The target is hypoxanthine phosphoribosyltransferase from Acinetobacter.

Target sequence: MNTLNEEINLLFTENEIKCRIKEISSSLNQTYANSDNIVVIGVMSGAINFTVDLAKELDYPIVMDWISISSYREGDRQGELLLLKDIEVDVEDKHLIVVEDILDTGRTLNFIKDLLIARNPKSLRFCVLLNKVGTQKIPFSPDYVGFHLNDVHWVGGYGIDFKQRYRNLKNIYKINISPK

Starting minibinder sequence: MDIKDLTREQVIEFLEAFKKKHPGEKNVRRTEALIRVVKVSGDFEVVQKKFIKLLPAYRKFLLQ

In silico complex, binder last:
């Protein structure tokens, strides 16, 4: 039944992730040192771990919310995006920090950007844990990047899944697929 | 006519017209963002409902 081999190889340890999050949060704390009304928006589900761990390092009051986007993968609707769960809080004239696990094609983050721009926030910044270098189809420039990935197709761990597996692993792994 | 009875193309047309009628920088920016969302949304009715406030002249036109 299994015609494919999956091998996982360590990319980033829990400690490396923690250290990088402290660096990013230090920058965020400087950026927002004199600001009120800060909303952190995590993108479900891959960014849950990153969002929660980043938020714990912010030294000012925040409101946390979540957004969920899905896409059609096949057929006439391929490439269309679905807003499965929108944010619940009012964001007009507030400072928004969107937190995502992986920047790949740029489609999801551009969609979220436009959804939030339409609500007239005071500021809007994007924090991504992993940037896959050279994979963007729609240009997107994040404000903060955890790690840049070169020649990595699949990843898992630290809340990130591959075929619905590996979310509960503490580290981030490269996943390699080969024929049996 | 309800806004949800319109095609994607018709919604984009009305948003472009709304943008021309309300040329302030803040309104233009939010309306252009909505046009981009409508172009790629798999369920643009959800988007329409969330942002109906941007279409006051559009709603008046539909009700007449």
């Amino acid at each position: 039944m299994n015609t494919l081999n999956e091998e996982i190889n360590l990319l980033f340890t829990e400690n490396e992730i923690k250290c990088r999050i402290k660096e990013i949060s230090s920058s965020l704390n400087q950026t927002y040192a004199n600001s009120d009304n800060i909303v952190v928006i995590g993108v479900m589900s891959g960014a849950i771990n990153f969002t929660v761990d980043l938020a714990k390092e912010l030294d000012y009051p925040i409101v946390m919310d979540w957004i969920s986007i899905s896409s059609y993968r096949e057929g006439d609707r391929q490439g269309e995006l679905l807003l499965l769960k929108d944010i619940e809080v009012d964001v007009e004239d507030k400072h928004l920090i969107v937190v995502e696990d992986i920047l790949d094609t740029g489609r999801t983050l551009n969609f979220i950007k436009d959804l939030l721009i339409a609500r007239n926030p005071k500021s809007l910044r994007f924090c991504v844990l992993l940037n896959k270098v050279g994979t963007q189809k729609i240009p997107f420039s994040p404000d903060y990047v955890g790690f840049h990935l070169n020649d990595v197709h699949w990843v898992g761990g630290y809340g990130i899944d591959f075929k619905q597996r590996y979310r509960n692993l503490k580290n981030i792994y490269k996943i390699n697929i080969s024929p049996k | 006519m309800d806004i949800k009875d319109l095609t994607r193309e018709q919604v984009i047309e009305f948003l472009e017209a709304f943008k021309k009628k309300h040329p302030g920088e803040k309104n233009v920016r939010r309306t252009e963002a909505l046009i981009r969302v409508v172009k790629v949304s798999g369920d643009f009715e959800v988007v329409q409902k969330k942002f109906i406030k941007l279409l006051p002249a559009y709603r008046k036109f539909l009700l007449q």

Every structure and outcome here is a computational prediction, not a measurement.

The first design makes the mutations V37W and K50D in the starting binder, our initial reference. V37, in helix 2, rests against the target's F111, D114 and L115, while K50, in helix 3, forms a salt bridge with target D86. The pair is predicted to be strongly deleterious, and no reliable binding pose emerges. Tryptophan may overfill the valine's space and aspartate may repel D86, but the two effects cannot be separated.

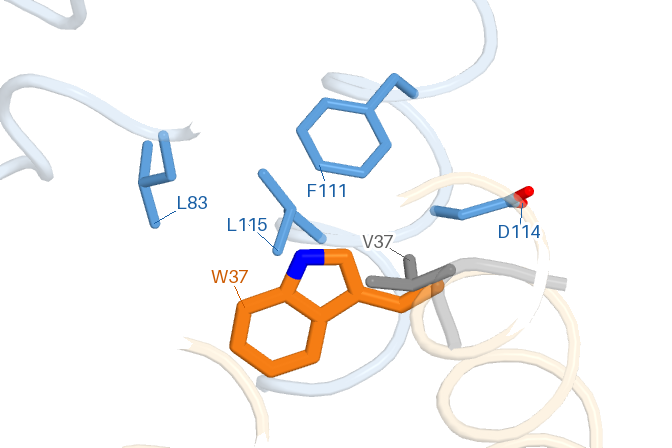
V37W overlaid on the reference pose, with the old side chain in gray, the new one in orange and target L83, F111, D114 and L115 in blue. Only one of the repeated predictions is pictured each time, with dashes for its possible hydrogen bonds; the text counts only contacts that most of the models share.

G42D changes a loop glycine whose backbone hydrogen bonds with target R77 and the backbone of target L81. This design is expected to be a much weaker binder. Its placement is uncertain, perhaps because the loop needs glycine's small size or backbone freedom to lie along the target's strand.

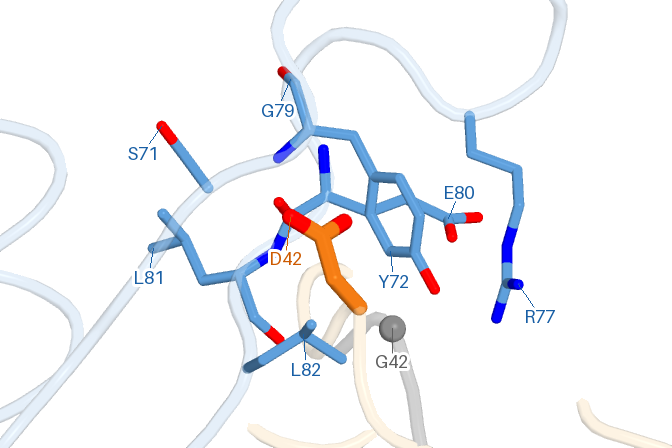
G42D overlaid on the reference pose, near target R77, E80 and L81.

In the same loop, S41H replaces a serine that only grazes target E80, L81 and F111. The mutation is predicted to be deleterious, and the complex is no longer well defined. With little contact to lose, the likelier problem is fitting a bulky ring here.

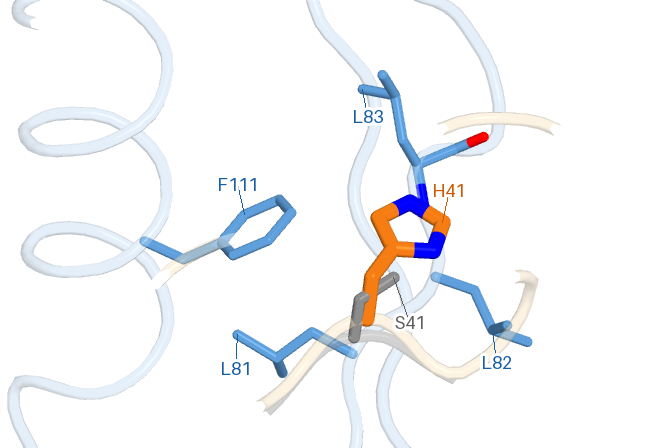
S41H beside target L81, L82, L83 and F111.

R30Q, V37T and V40E all alter helix 2. R30 hydrogen bonds to the backbone of target A118 and touches N120; V37 meets target F111, D114 and L115; V40 lies against target F111 and shares a backbone hydrogen bond with L81. Together they are predicted to be highly deleterious. There is no dependable pose to inspect, though making both valines polar plausibly costs hydrophobic packing.

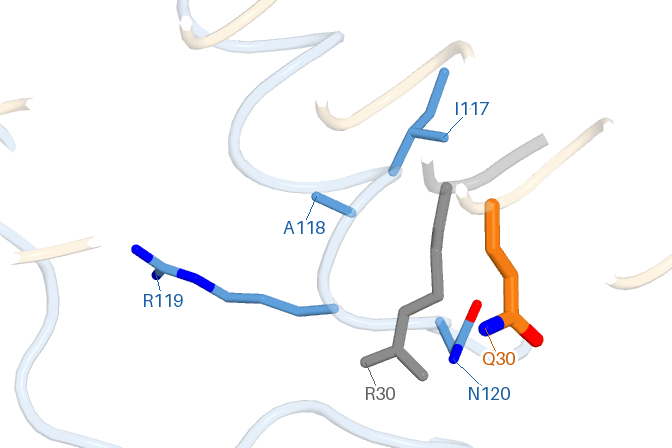
R30Q overlaid on the reference pose, near target I117, A118, R119 and N120.

A33M lengthens a helix 2 residue tucked against target D114 and I117. A much weaker binder is expected, with no clear docking arrangement. Alanine probably lets the binder and target helices approach more closely than methionine allows.

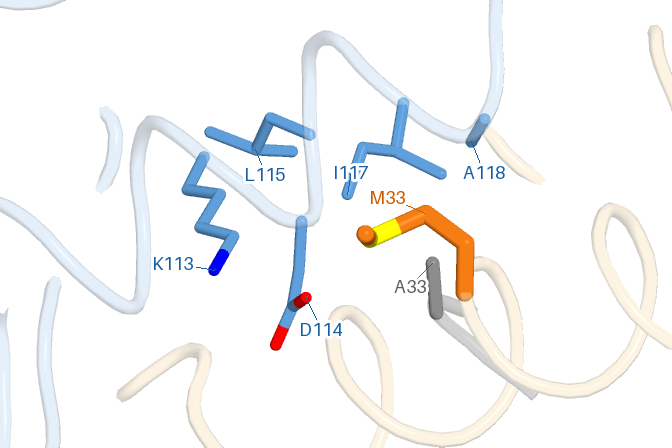
A33M overlaid on the reference pose, near target D114, I117 and A118.

D43N removes the charge from a loop residue in marginal contact with target L81 and L82. It is predicted to be beneficial, and this design becomes the reference. N43 packs against target L82 and hydrogen bonds to the backbone of L83. Unlike aspartate, asparagine has a side chain that can donate a hydrogen bond, which may suit this strand. Elsewhere, binder L54 gains contact with target R119, while binder F51 loses its packing against target L115 and A118.

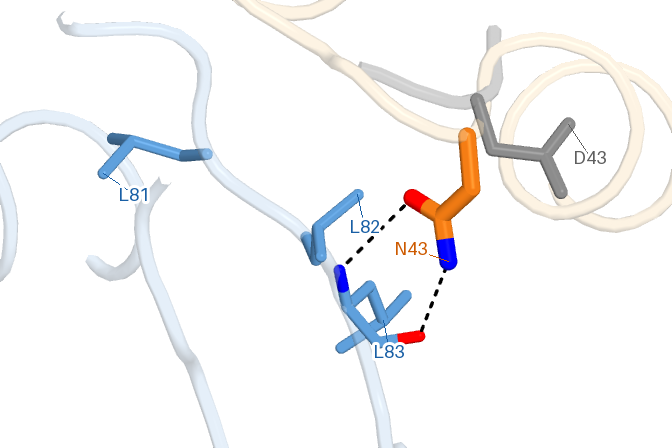
D43N beside target L81, L82 and L83.

Next comes V40E alone, replacing the valine that contacts target F111 and bonds to the L81 backbone. The design is expected to be a weaker binder than the reference. E40 keeps both interactions and adds a salt bridge with target R107, and binder S41 settles against F111. However, binder R8 loses its salt bridge with target E80, which may offset the gains. An attractive new contact does not guarantee a better design.

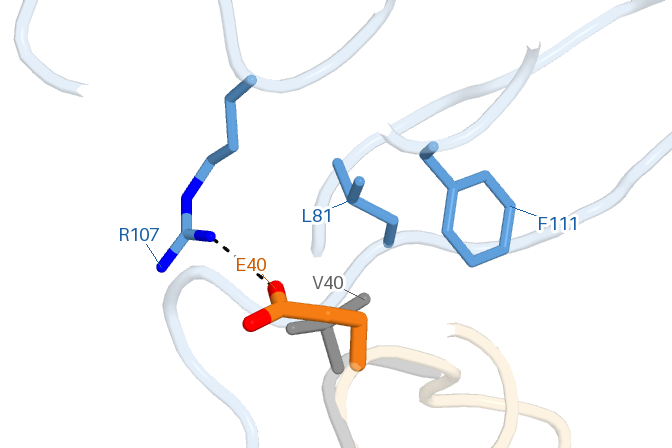
V40E beside target L81, R107 and F111.

Another design combines R36K, N43G and V46A. R36, in helix 2, forms a salt bridge with target D114, N43 engages target L82 and L83, and V46, in helix 3, just brushes L83. The combination is predicted to be strongly deleterious and yields no trustworthy pose. Glycine cannot supply asparagine's side-chain contacts, and lysine may reach D114 less well, but any of the three could be responsible.

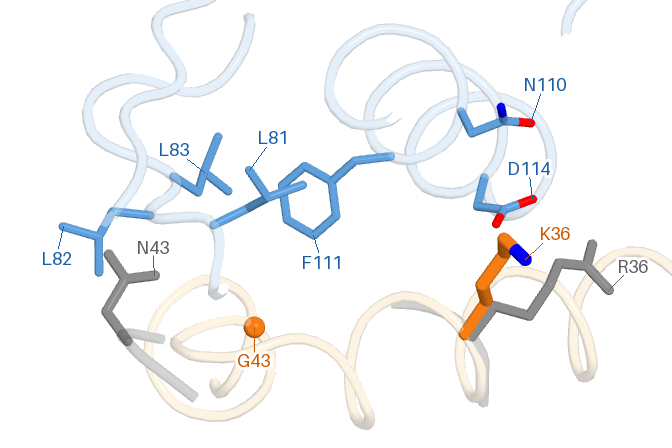
R36K and N43G overlaid on the reference pose, near target L82, L83, F111 and D114.

R30S shortens the arginine that lies against target A118 and hydrogen bonds to its backbone. This single change is expected to give a far weaker binder, whose position is unresolved. A118 sits near the end of a target helix, where backbone carbonyls often lack partners; arginine can likely reach one that serine cannot.

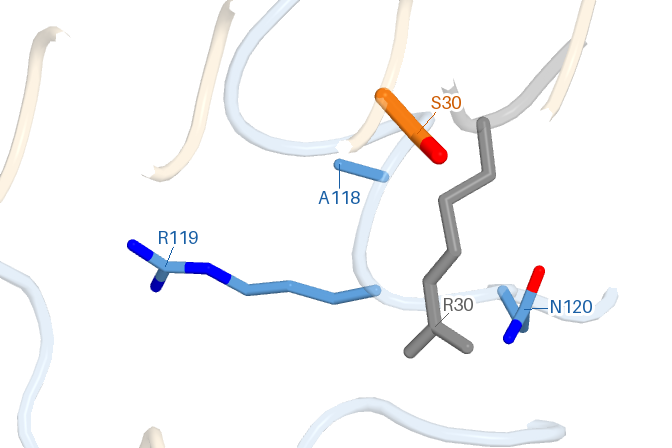
R30S near target A118, R119 and N120.

A33E and L34Q change neighbors in helix 2, the first touching target D114 and I117, the second target A118. The mutations are predicted to be highly deleterious, leaving no convincing complex. Glutamate may crowd the interface, as suspected for methionine, and repel D114; glutamine may also weaken nonpolar packing.

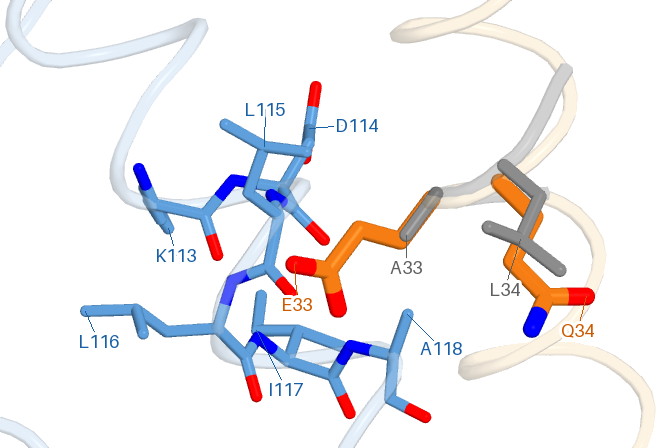
A33E and L34Q overlaid on the reference pose, near target D114, I117 and A118.

G42N and K50R replace the glycine bonded to target R77 and L81 and the lysine paired with target D86. The expectation is a much weaker binder, and its pose is uncertain. Since arginine keeps the positive charge and G42D was also unfavorable, losing glycine is the likelier cause, although this design does not isolate it.

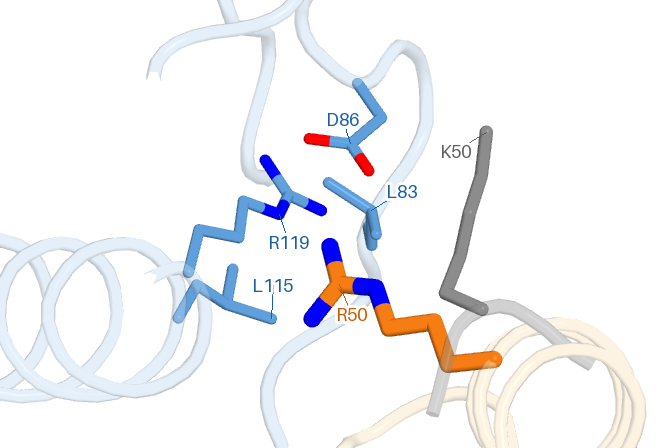
K50R overlaid on the reference pose, near target L83, D86, L115 and R119.

V40E now appears with Q48K and P56K. V40 contacts target L81 and F111, whereas Q48 and P56, in helix 3, have no consistent target partner. The set is predicted to be beneficial, and all three join D43N in the reference. E40 again pairs with target R107 and touches F111, though its backbone bond to L81 is not seen here. Binder S41 gains packing against target F111, and binder F51 regains target L115 and A118. The binder's R8 and K50 salt bridges and its L54 contact with target R119 are lost. Neither new lysine steadily touches the target, yet V40E alone was unfavorable, so one or both presumably help indirectly. Removing proline, for instance, may stabilize helix 3.

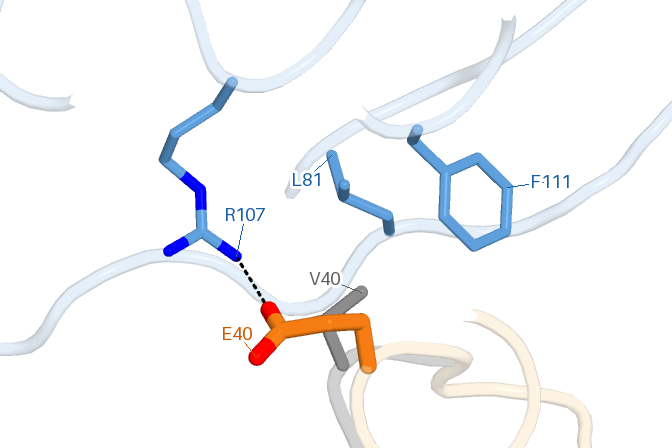
V40E with target L81, R107 and F111.

I3V, in the binder's N-terminal loop, and R59F, in helix 3, change residues without persistent target contacts. This design is expected to be a stronger binder and becomes the reference. Neither new residue engages the target, so the contacts do not explain the gain.

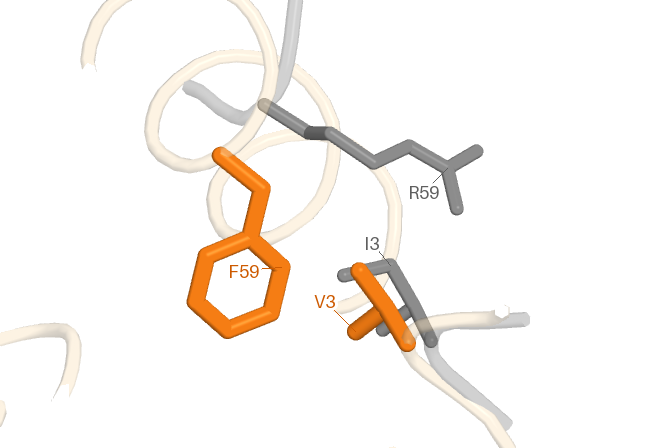
I3V and R59F, with no target residue close enough to draw.

V28I alters a helix 2 residue with no regular target partner, while N43K replaces the asparagine that holds target L82 and L83. The pair is predicted to be strongly deleterious. I28 remains out of contact, K43 merely skims L82 without the L83 hydrogen bond, and binder S41 loses its packing against target F111. This points toward N43K, though V28I could contribute.

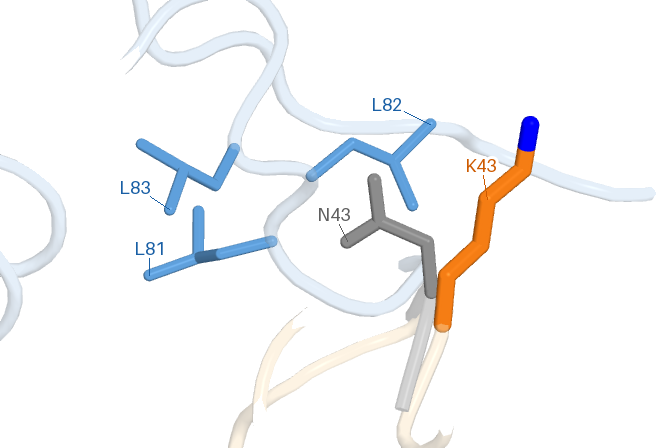
N43K beside target L81, L82 and L83.

F51M swaps the helix 3 ring resting on target L115, A118 and R119 for a flexible chain. A far weaker binder is expected. M51 hardly reaches those residues, and a new contact between binder L54 and target A118 apparently cannot compensate. Shape seems to matter here as well as hydrophobicity.

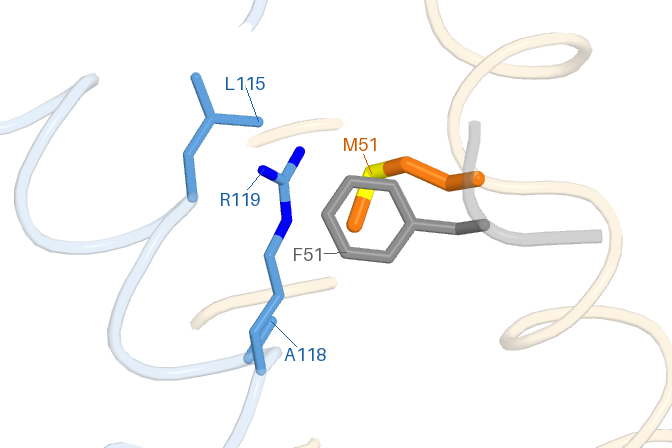
F51M beside target L115, A118 and R119.

R30D and F51W change the arginine bonded to target A118 and the phenylalanine against target L115, A118 and R119. They are predicted to be highly deleterious, with no reliable pose. Aspartate cannot donate arginine's hydrogen bond, and tryptophan may be too large, but their shares are unknown.

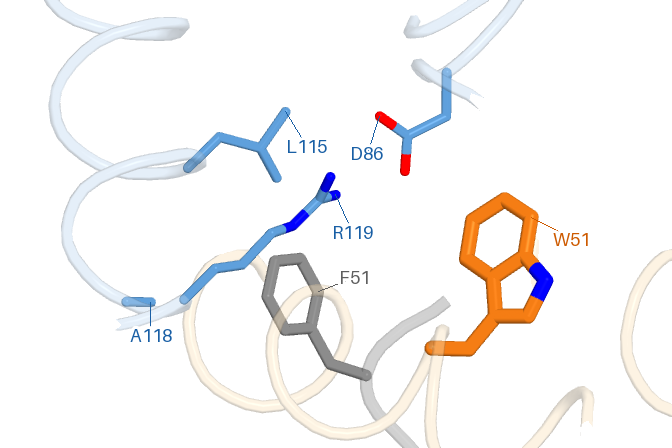
F51W near target D86, L115, A118 and R119.

The best design overall carries I3V, V40E, D43N, Q48K, P56K and R59F. It is expected to be a much stronger binder than the start, and its confidently modelled interface includes the backbone bond between binder E40 and target L81.

Final sequence: MDVKDLTREQVIEFLEAFKKKHPGEKNVRRTEALIRVVKESGNFEVVKKKFIKLLKAYFKFLLQ

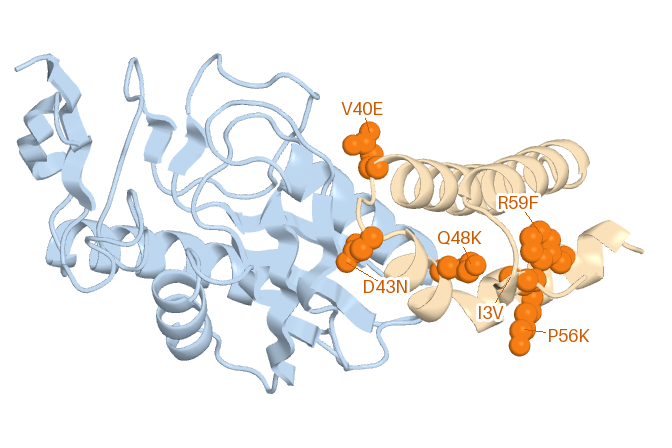
The final complex, with the target in pale blue, the binder in pale orange and the mutated side chains as orange spheres.

The predictions favor a binder whose helix 2 fits closely against target F111, D114, L115, I117 and A118, using a small A33 and nonpolar L34 and V37. Around these, binder R29 lies against target I117, R30 reaches the A118 backbone, and R36 pairs with D114. Along the target's L81 to L83 strand, they favor glycine at binder position 42 and asparagine at 43; against target L115, A118 and R119, they favor phenylalanine at 51. Glutamate at 40 can pair with target R107, but is favored only alongside Q48K and P56K. The clearest changes to avoid are added bulk at binder positions 33 and 41, a side chain at 42, a short residue at 30 and loss of the ring at 51.